# Designing an antibody Fv against the ACT domain-containing protein from Motiliproteus

The target is an ACT domain-containing protein from Motiliproteus; the sequence may be one domain of it.

Target sequence: MHRQMTVVSQDRPGLLVEVTSLLAEAGIDIRDLDSQEVGGQQFLKLICSDYDRGLAVLTAVGFQVIAQETVLIRLEDRPGALAQVARQLAEESVAVRGISLIQQSEGVGLVAISSDNDRRVREIFADALIN

Starting antibody Fv, heavy chain (HC) and light chain (LC), each numbered sequentially from its first residue: VH: QVQLQESGPGLVAPSQSLSITCTVSGFSPTLYVDNWVRQPPGKGLEWLGMIHSGGSTNYNSALKSRLSISKDNSKSQVFLKMNSLHTDDTARYYCARWGTRIQDYWGQGTTVTVSS VL: DIVLTQSPASLSASVGETVTITCRASGNVYELLAWYQQKQGKSPQLLVYYANKLADGVPSRFSGSGSGTQYSLKINSLQPDDFGSYYCQHLLQGSTFGGGTKLEIK

Predicted complex (target, then binder):
């Protein structure tokens, strides 16, 4: 299983080097890496040779890391936007286990969604999908 | 050369608060974790908590209600505050910092005695 | 919370012997495990990090091993300067230390 994790960080010089150096020091190979910037935040999507160990190493130094089964979406920051997401998921018969606003900046909210059907959530919100 | 130096009150009365400052010099990396560790006389090491370079904190669950860790990046300082002191809080208090390695740098520690 | 249990609590050995100290975790620590030496009256010193990586300046007669919940520190050809206490530590969220092992030289 090629599980992806997503590192969320403020965009800064050397972030990629920090992450890759940390994983290399821990003896963890990176199988795949993709980088994306949204709203002043950088998202490093990566596949490690050892998912659980990679996640543990990155979180131990304080990186915010989104696990594969958690869906991360971008929302416009306006009244009722989060409630509309919850309603839409309910209409699609997706059980939401958790939904949280993990960041809000410049009219953009970053929302993490845990559910019983993460593939369906990704389909529903494909245009807003970050990971 | 990286150096960590703890500065604390020495002697504190029970029920009062403890404040210790760790001053760091010679450290270049921007990714790191600062830890506070104590050692009561004749006993083992006890982890108190940590603050990441990005500001998030984590605490020993048994002590969490009495602990606060903060920092001042402009002065390269990390702070430990502990409220409601008891004589059992008598210990040597250490700060330690690590980047890509675990606990690479330690201060010499400062002794705090809690006594009336 | 993950608990680290060190064995033995104390150990006596002769110069030249090989000793092994163990650290058992109550749950998987993903090789985020360090070993420290502390001599009387001194700050702890890092010996091993990430379970098996030797810290700079540490003699090669020290080695770490393990994975999952079982970890060990091995000291080959014990020297008089190896007297002191040894601690394991994990660095998952909510870190802890083991209870320590006191090594006495016969």
């Amino acid at each position: 299983m090629h599980r992806q994790m997503t590192v969320v960080s403020q965009d800064r010089p050397g972030l990629l080097v920090e992450v890759t150096s940390l994983l290399a020091e821990a003896g963890i190979d990176i199988r795949d890496l993709d980088s994306q910037e949204v709203g002043g935040q950088q998202f490093l999507k990566l596949i490690c040779s050892d998912y659980d160990r990679g996640l543990a190493v990155l979180t131990a130094v304080g990186f915010q890391v989104i696990a594969q089964e958690t869906v991360l979406i971008r929302l416009e920051d306006r009244p009722g936007a989060l409630a509309q997401v919850a309603r839409q998921l309910a209409e699609e018969s997706v059980a939401v286990r958790g939904i949280s606003l993990i960041q809000q900046s410049e009219g953009v909210g970053l929302v993490a969604i845990s559910s019983d059907n993460d593939r369906r959530v990704r389909e529903i919100f494909a245009d807003a999908l970050i990971n | 050369q990286v150096q960590l130096q703890e500065s604390g009150p020495g002697l504190v009365a029970p029920s009062q608060s403890l404040s210790i400052t760790c001053t760091v010099s010679g450290f270049s990396p921007t990714l790191y974790v600062d830890n506070w560790v104590r050692q009561p006389p004749g006993k083992g090491l006890e982890w108190l908590g940590m603050i990441h370079s990005g500001g998030s904190t984590n605490y020993n669950s048994a002590l969490k209600s009495r602990l606060s860790i903060s920092k001042d990046n402009s002065k390269s300082q990390v702070f430990l505050k502990m409220n409601s002191l008891h004589t059992d809080d008598t210990a040597r208090y250490y700060c330690a910092r690590w980047g890509t390695r675990i606990q690479d740098y330690w201060g010499q520690g400062t002794t705090v005695t809690v006594s009336s | 919370d993950i608990v680290l249990t060190q064995s033995p609590a104390s150990l006596s050995a002769s110069v030249g012997e090989t000793v092994t100290i163990t650290c058992r975790a109550s749950g998987n620590v993903y090789e985020l495990l360090a070993w420290y030496q502390q001599k009387q009256g001194k700050s702890p010193q890092l010996l091993v990090y990430y379970a098996n990586k030797l810290a700079d300046g540490v003699p090669s007669r020290f080695s770490g091993s393990g994975s999952g919940t079982q970890y060990s520190l091995k000291i080959n050809s014990l020297q008089p300067d190896d007297f002191g206490s040894y601690y394991c530590q994990h660095l998952l969220q909510g870190s802890t230390f083991g209870g320590g092992t006191k090594l006495e030289i016969k």

The structures and binding effects reported here are plausible, but all of them are computed and none has been measured.

## Trial 1: LC Tyr30→Trp with LC Tyr50→Arg

This trial makes two light-chain replacements in the starting design, Tyr30→Trp in CDR-L1 and Tyr50→Arg in CDR-L2. Predicted binding is greatly reduced, and the starting design remains the running best. There, LC Tyr30 lies against Asp52, Arg53 and Ala56 on a target helix, and its backbone hydrogen-bonds to Arg53. LC Tyr50 covers Glu25 and Ala26 on another target helix. With both replacements, the model no longer places either residue reliably, so there are no new contacts to read. The pair cannot show which replacement does the harm.

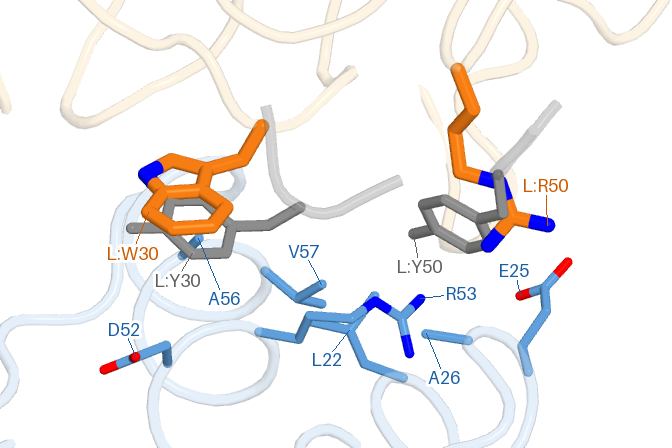
LC Tyr30→Trp and LC Tyr50→Arg, with the old side chains in gray, the new ones in orange and target residues, including Glu25, Arg53 and Ala56, in blue. Throughout, dashed lines are the polar contacts of just the one model drawn; only those that persist from model to model count as bonds in the text.

## Trial 2: LC Leu32→Phe

LC Leu32, also in CDR-L1, becomes Phe. Predicted binding is greatly reduced, so the running best keeps Leu. The leucine rests on target Ala56 and Val57, a small, greasy patch of helix. Phe is hydrophobic too, but the model gives it no dependable position. Since polarity hardly changes, the likelier problem is size: the larger aromatic ring may not fit where Leu does.

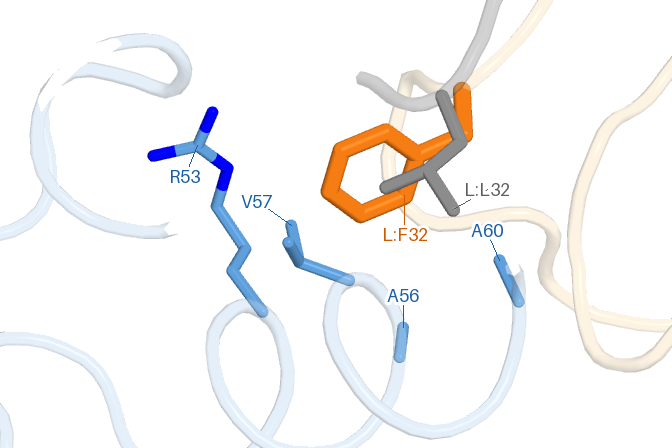
LC Leu32→Phe beside target Arg53, Ala56, Val57 and Ala60.

## Trial 3: HC His52→Val with HC Thr100→Val

Two heavy-chain loops change together: His52→Val in CDR-H2 and Thr100→Val in CDR-H3. Predicted binding is improved, and both replacements are carried forward in the new running best. Position 52 touches the same target residues before and after, Val61 at a helix and Gly62 in the adjoining loop. Position 100 changes more: Thr only grazes Leu22 and Glu25, whereas Val settles against Leu22. Swapping polar side chains for hydrophobic ones beside Val61 and Leu22 probably helps, but the trial does not divide the gain between the two positions.

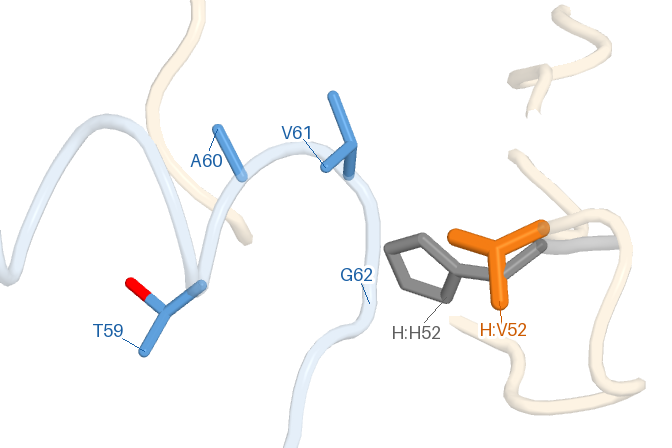
HC His52→Val beside target Thr59, Ala60, Val61 and Gly62.

## Trial 4: LC Tyr50→Arg

Here LC Tyr50→Arg is made alone, on the running best. Predicted binding is greatly reduced, and Tyr50 stays. The tyrosine covers target Glu25 and Ala26; the arginine has no reliable modelled position. An arginine might be expected to suit the negative charge of Glu25, yet that possible attraction does not rescue the design. The likelier loss is Tyr's broad aromatic surface. The result also shows that this replacement is enough to cause a large predicted loss without any change at LC Tyr30.

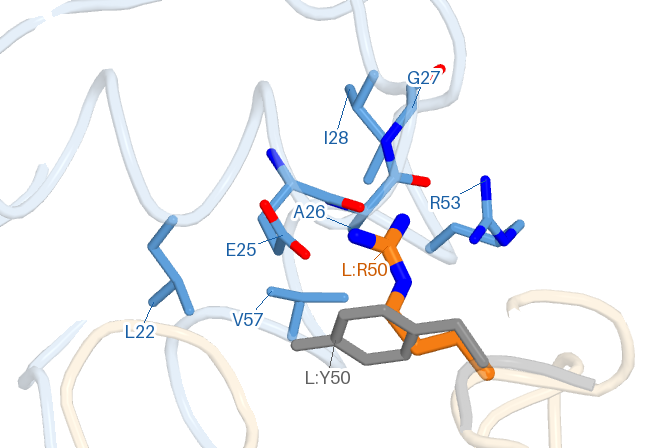
LC Tyr50→Arg, laid onto the earlier design's pose, near target Leu22, Glu25, Ala26 and Val57.

## Trial 5: HC Leu31→Lys

HC Leu31, in CDR-H1, becomes Lys. Predicted binding is reduced, and the running best retains Leu. Leu31 sits against target Glu18 and Phe63. Lys keeps the contact with Phe63 but loses the one with Glu18, and its positive charge lies close to target Arg12. Elsewhere, HC Val52 lets go of Val61, while LC Tyr50 gains contact with Val57. Repulsion between Lys and Arg12 is a reasonable explanation for the loss.

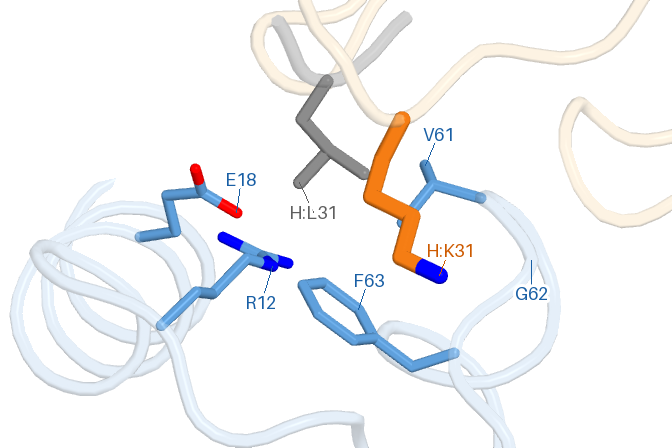
HC Leu31→Lys beside target Arg12, Glu18, Val61, Gly62 and Phe63.

## Trial 6: LC Leu92→Asn

In CDR-L3, LC Leu92 becomes Asn. Predicted binding is improved, and Asn92 joins the running best. The local contacts say little about why: Leu and Asn alike make only marginal contact with target Ala56. The one recorded change elsewhere is a loss, as the hydrogen bond from LC Lys53 to the backbone of Glu25 disappears. Nothing in the modelled contacts accounts for the gain.

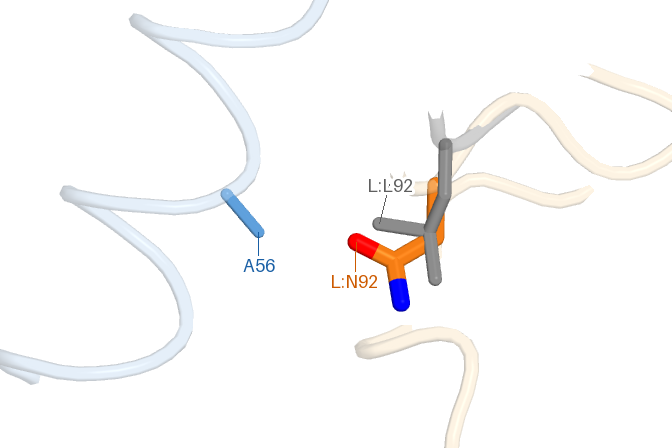
LC Leu92→Asn beside target Ala56.

## Trial 7: HC Val33→Pro with LC Leu32→Val

This trial joins HC Val33→Pro in CDR-H1 to LC Leu32→Val in CDR-L1. Predicted binding is greatly reduced, and neither replacement is kept. Pro33 still meets target Val61, as Val33 does, and LC Val32 still meets Ala56 and Val57, as Leu32 does. The listed loss is at HC Val52, which no longer rests on Val61. Proline restricts the backbone, so it may disturb the heavy-chain loop, but the two replacements were not separated and the smaller light-chain side chain may contribute.

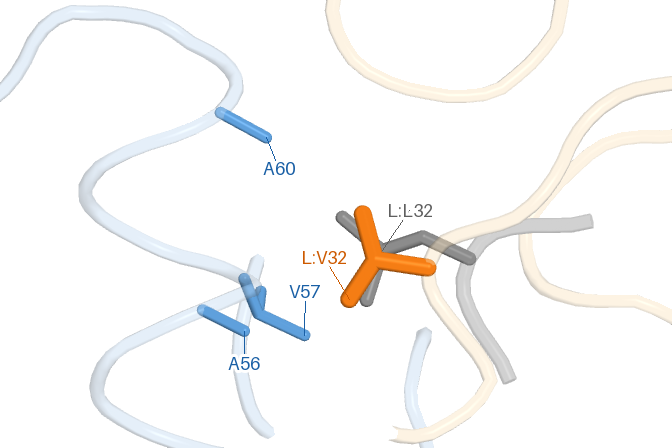
LC Leu32→Val beside target Ala56, Val57 and Ala60.

## Trial 8: HC Val33→Phe with LC Leu32→Met

The same two positions now take larger or longer side chains: HC Val33→Phe and LC Leu32→Met. Predicted binding is reduced, and the running best keeps Val33 and Leu32. Phe33 continues to touch target Val61, and Met32 continues to touch Ala56 and Val57. HC Arg101 even gains a contact with Glu25. The contacts therefore do not explain the loss, nor can it be assigned to one of the replacements. Keeping the same neighbours is evidently no guarantee of an equally good predicted fit.

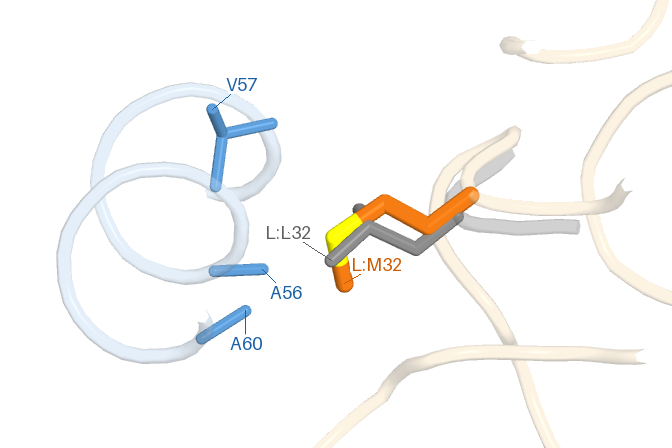
LC Leu32→Met beside target Ala56, Val57 and Ala60.

## Trial 9: HC Ile102→Val

HC Ile102, in CDR-H3, becomes Val. Predicted binding is essentially unchanged, and Ile stays in the running best. Ile102 has no lasting contact with the target in this design, and Val102 makes only a glancing one with Glu25. A small trim from one hydrophobic side chain to another, at a spot with so little contact, would be expected to matter little.

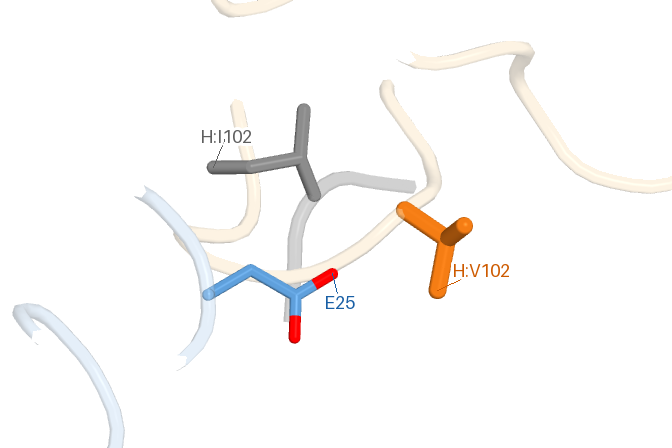
HC Ile102→Val beside target Glu25.

## Trial 10: LC Tyr50→Asp

LC Tyr50 is replaced again, this time by Asp. Predicted binding is greatly reduced, and Tyr50 remains. The tyrosine's contacts with target Glu25 and Ala26 have no readable counterpart, because Asp50 is not placed with confidence. Asp would bring a negative charge towards Glu25, but charge alone cannot be the whole account, since the positively charged Arg fares badly here too. What both replacements lack is the aromatic ring, which is the simpler shared explanation.

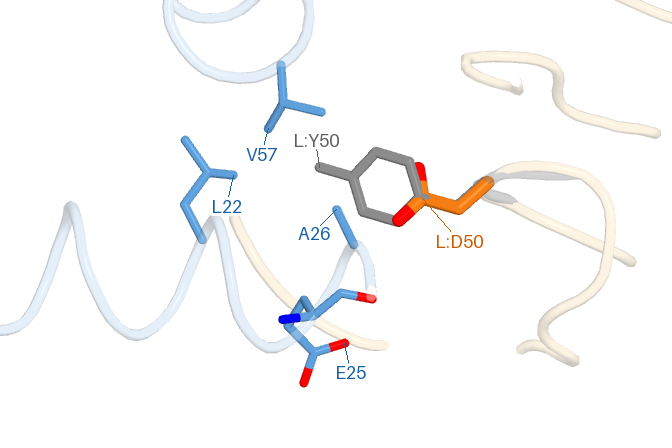
LC Tyr50→Asp, laid onto the earlier design's pose, near target Leu22, Glu25, Ala26 and Val57.

## Trial 11: LC Tyr49→Arg

Next to that position, in the light-chain framework, LC Tyr49 becomes Arg. Predicted binding is improved, and Arg49 enters the running best. Tyr49 hydrogen-bonds to target Glu25; Arg49 gives up that bond and forms no lasting contact of its own. Meanwhile HC Ile102 now packs against Glu25. Arg's positive charge may still favor the acidic neighbourhood of Glu25 from a distance, but the modelled contacts do not demonstrate this.

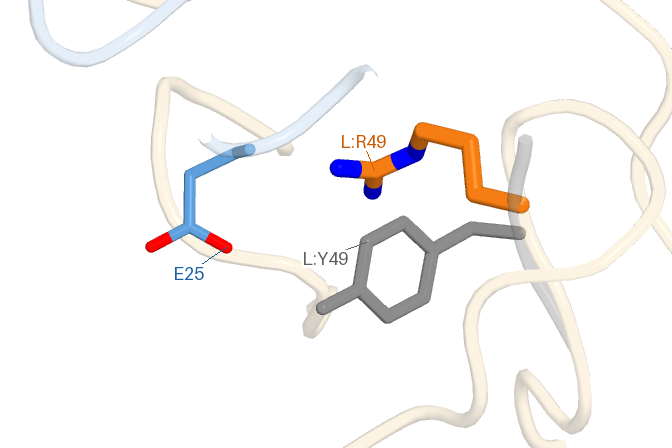
LC Tyr49→Arg beside target Glu25.

## Trial 12: LC Leu91→Tyr

LC Leu91, in CDR-L3, becomes Tyr. Predicted binding is essentially unchanged, and the running best keeps Leu. Either side chain only skims target Ala60. Tyr is larger and more polar, yet it finds no additional partner, which fits a position at the margin of the interface.

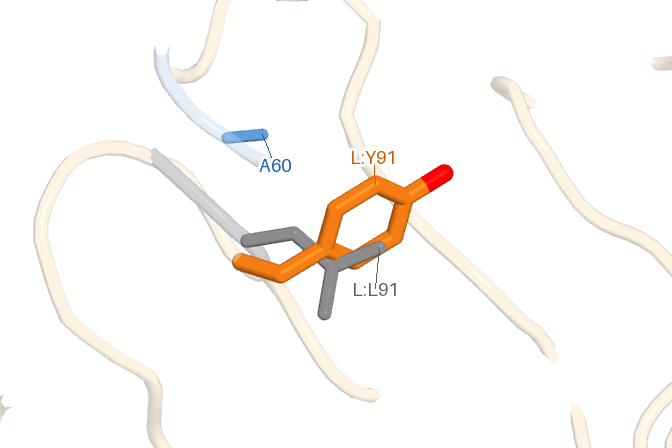
LC Leu91→Tyr beside target Ala60.

## Trial 13: LC Leu91→Met

The same leucine is now replaced by Met. Predicted binding is again about the same, and Leu91 stays. Met, flexible and hydrophobic, has the same faint contact with target Ala60 as Leu. With so little contact to begin with, there is little for a change of side-chain shape to alter.

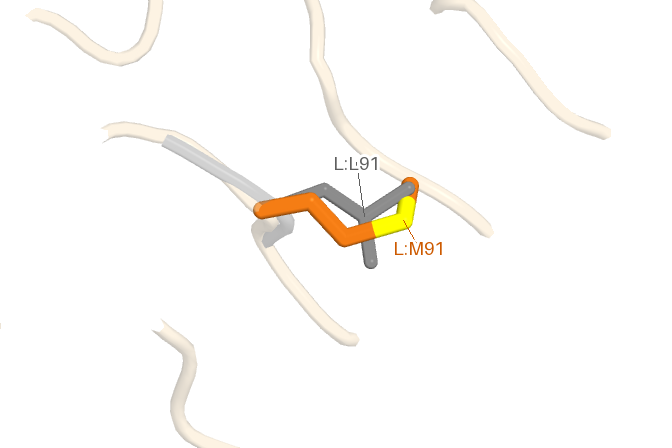
LC Leu91→Met, with no target residue close enough to be drawn.

## Trial 14: HC Leu31→Tyr with LC Tyr30→His

One CDR-H1 replacement, HC Leu31→Tyr, is paired with one in CDR-L1, LC Tyr30→His. Predicted binding is reduced, and neither is carried forward. HC Tyr31 retains Leu31's contacts with target Glu18, Val61 and Phe63, and its side chain adds a hydrogen bond to the backbone of Val61. On the light chain, His30 touches Ala56 but loses Asp52 and Arg53, both of which Tyr30 covers. The hydrogen bond from HC Thr30 to Glu18 also goes, as does the contact between HC Val52 and Gly62. The smaller reach of His30 may be part of the cost, though the paired replacements leave that open.

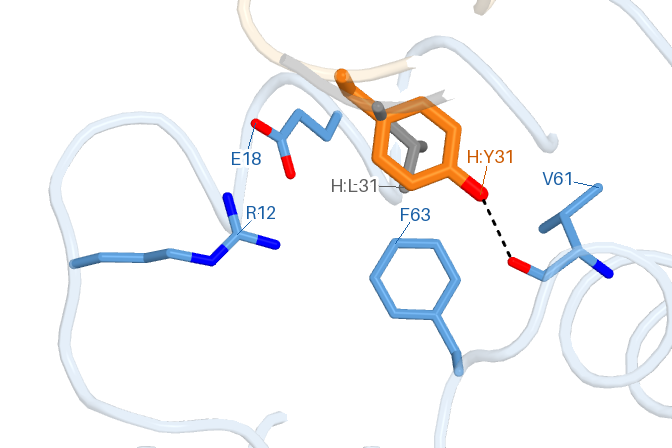
HC Leu31→Tyr beside target Arg12, Glu18, Val61 and Phe63.

## Trial 15: HC Leu31→Tyr with LC Asn92→Gly

HC Leu31→Tyr returns, now alongside LC Asn92→Gly in CDR-L3. Predicted binding is reduced, and the running best keeps Leu31 and Asn92. Tyr31 again holds target Glu18, Val61 and Phe63 and again gains the hydrogen bond to the backbone of Val61. Gly92 has only a slight contact with Ala60, where Asn92 has a similarly slight one with Ala56. HC Val52 loses its contact with Val61. That loss may offset the new hydrogen bond, but Tyr31 has not been tried alone, so its own effect remains uncertain.

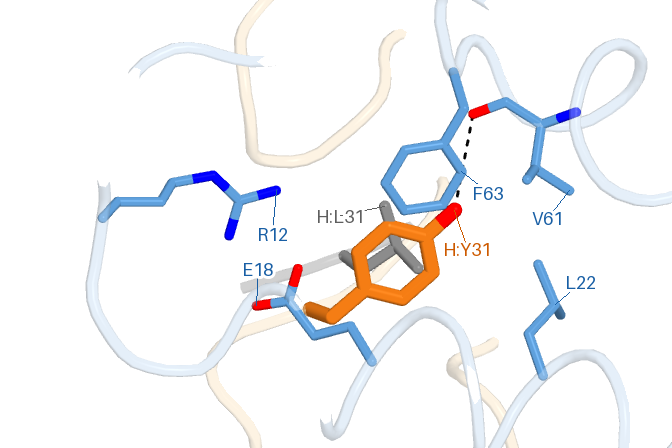
HC Leu31→Tyr beside target Arg12, Glu18, Leu22, Val61 and Phe63.

## Trial 16: HC Trp98→Met

HC Trp98, in CDR-H3, becomes Met. Predicted binding is essentially unchanged, and Trp stays in the running best. Trp98 packs against target Val61, while Met98 makes only slight contact with it. Both side chains are hydrophobic, which may be why the weaker contact carries no clear predicted penalty.

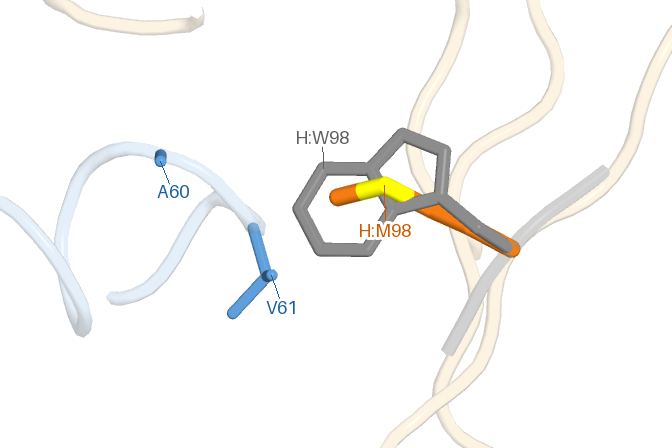
HC Trp98→Met beside target Ala60 and Val61.

## Trial 17: HC Thr30→Ser

HC Thr30, in CDR-H1, becomes Ser. Predicted binding is essentially unchanged, and Thr30 is retained. Both residues hydrogen-bond to target Glu18. They share a hydroxyl group, so the main polar feature survives the loss of Thr's methyl group.

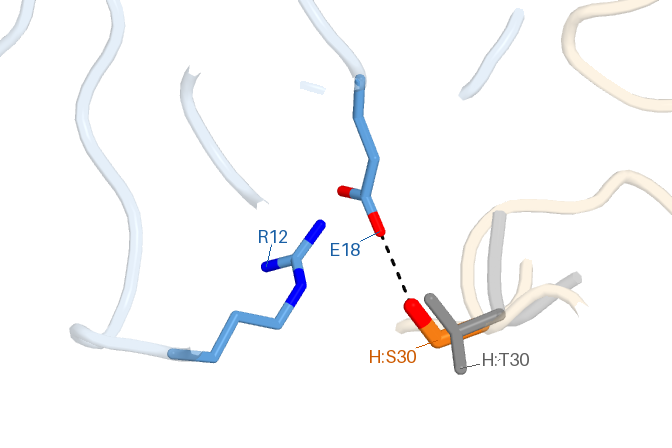
HC Thr30→Ser beside target Arg12 and Glu18.

## The overall best design

The overall best is the design reached in Trial 11. It carries HC His52→Val, HC Thr100→Val, LC Leu92→Asn and LC Tyr49→Arg, and its predicted binding is greatly improved over the starting design.

Best design, heavy and light chains: VH: QVQLQESGPGLVAPSQSLSITCTVSGFSPTLYVDNWVRQPPGKGLEWLGMIVSGGSTNYNSALKSRLSISKDNSKSQVFLKMNSLHTDDTARYYCARWGVRIQDYWGQGTTVTVSS VL: DIVLTQSPASLSASVGETVTITCRASGNVYELLAWYQQKQGKSPQLLVRYANKLADGVPSRFSGSGSGTQYSLKINSLQPDDFGSYYCQHLNQGSTFGGGTKLEIK

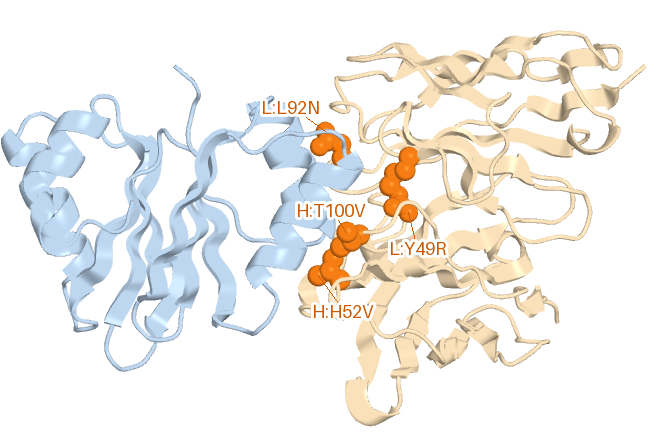
The whole final complex, with the target in pale blue, the binder in pale orange and the side chains that differ from the start as orange spheres.

## What this target wants from a binder

The predictions favor a mostly hydrophobic interface with a few well-placed polar contacts. On the light chain, Tyr50 is the clearest requirement: it covers target Glu25, Ala26 and Val57, and both Arg and Asp there bring large predicted losses. An aromatic side chain is the sensible choice, although no other aromatic has been tried. LC Leu32 suits Ala56 and Val57. Phe alone is strongly disfavored, while Val and Met appear only in losing pairs, so the case against them is weaker.

LC Tyr30 spans Asp52, Arg53 and Ala56, and LC Glu31 forms a salt bridge with Arg53. Keeping both is prudent, but Tyr30 was changed only in pairs and Glu31 never was.

On the heavy chain, position 31 favors an uncharged, hydrophobic side chain near Val61 and Phe63. Lys, close to Arg12, is disfavored, and Tyr remains unproven because it was always paired. HC Val33 also meets Val61, and its Pro and Phe replacements occur only in losing pairs. Val at HC 52 and 100 is favored as a pair, facing Val61 and Gly62 in one case and the Ser21 and Leu22 stretch in the other. At HC 30, a small hydroxyl side chain preserves the hydrogen bond to Glu18.

Some positions are more forgiving: HC Trp98 accepts Met, HC Ile102 accepts Val, and LC Leu91 accepts Tyr or Met, all with little predicted change. Asn at LC 92 and Arg at LC 49 are each favored on their own, even though their direct contacts do not show why. The predictions therefore favor protecting the Tyr50 and Leu32 contacts first, keeping positive charge away from Arg12, and treating a retained contact or an added hydrogen bond as no assurance of better binding.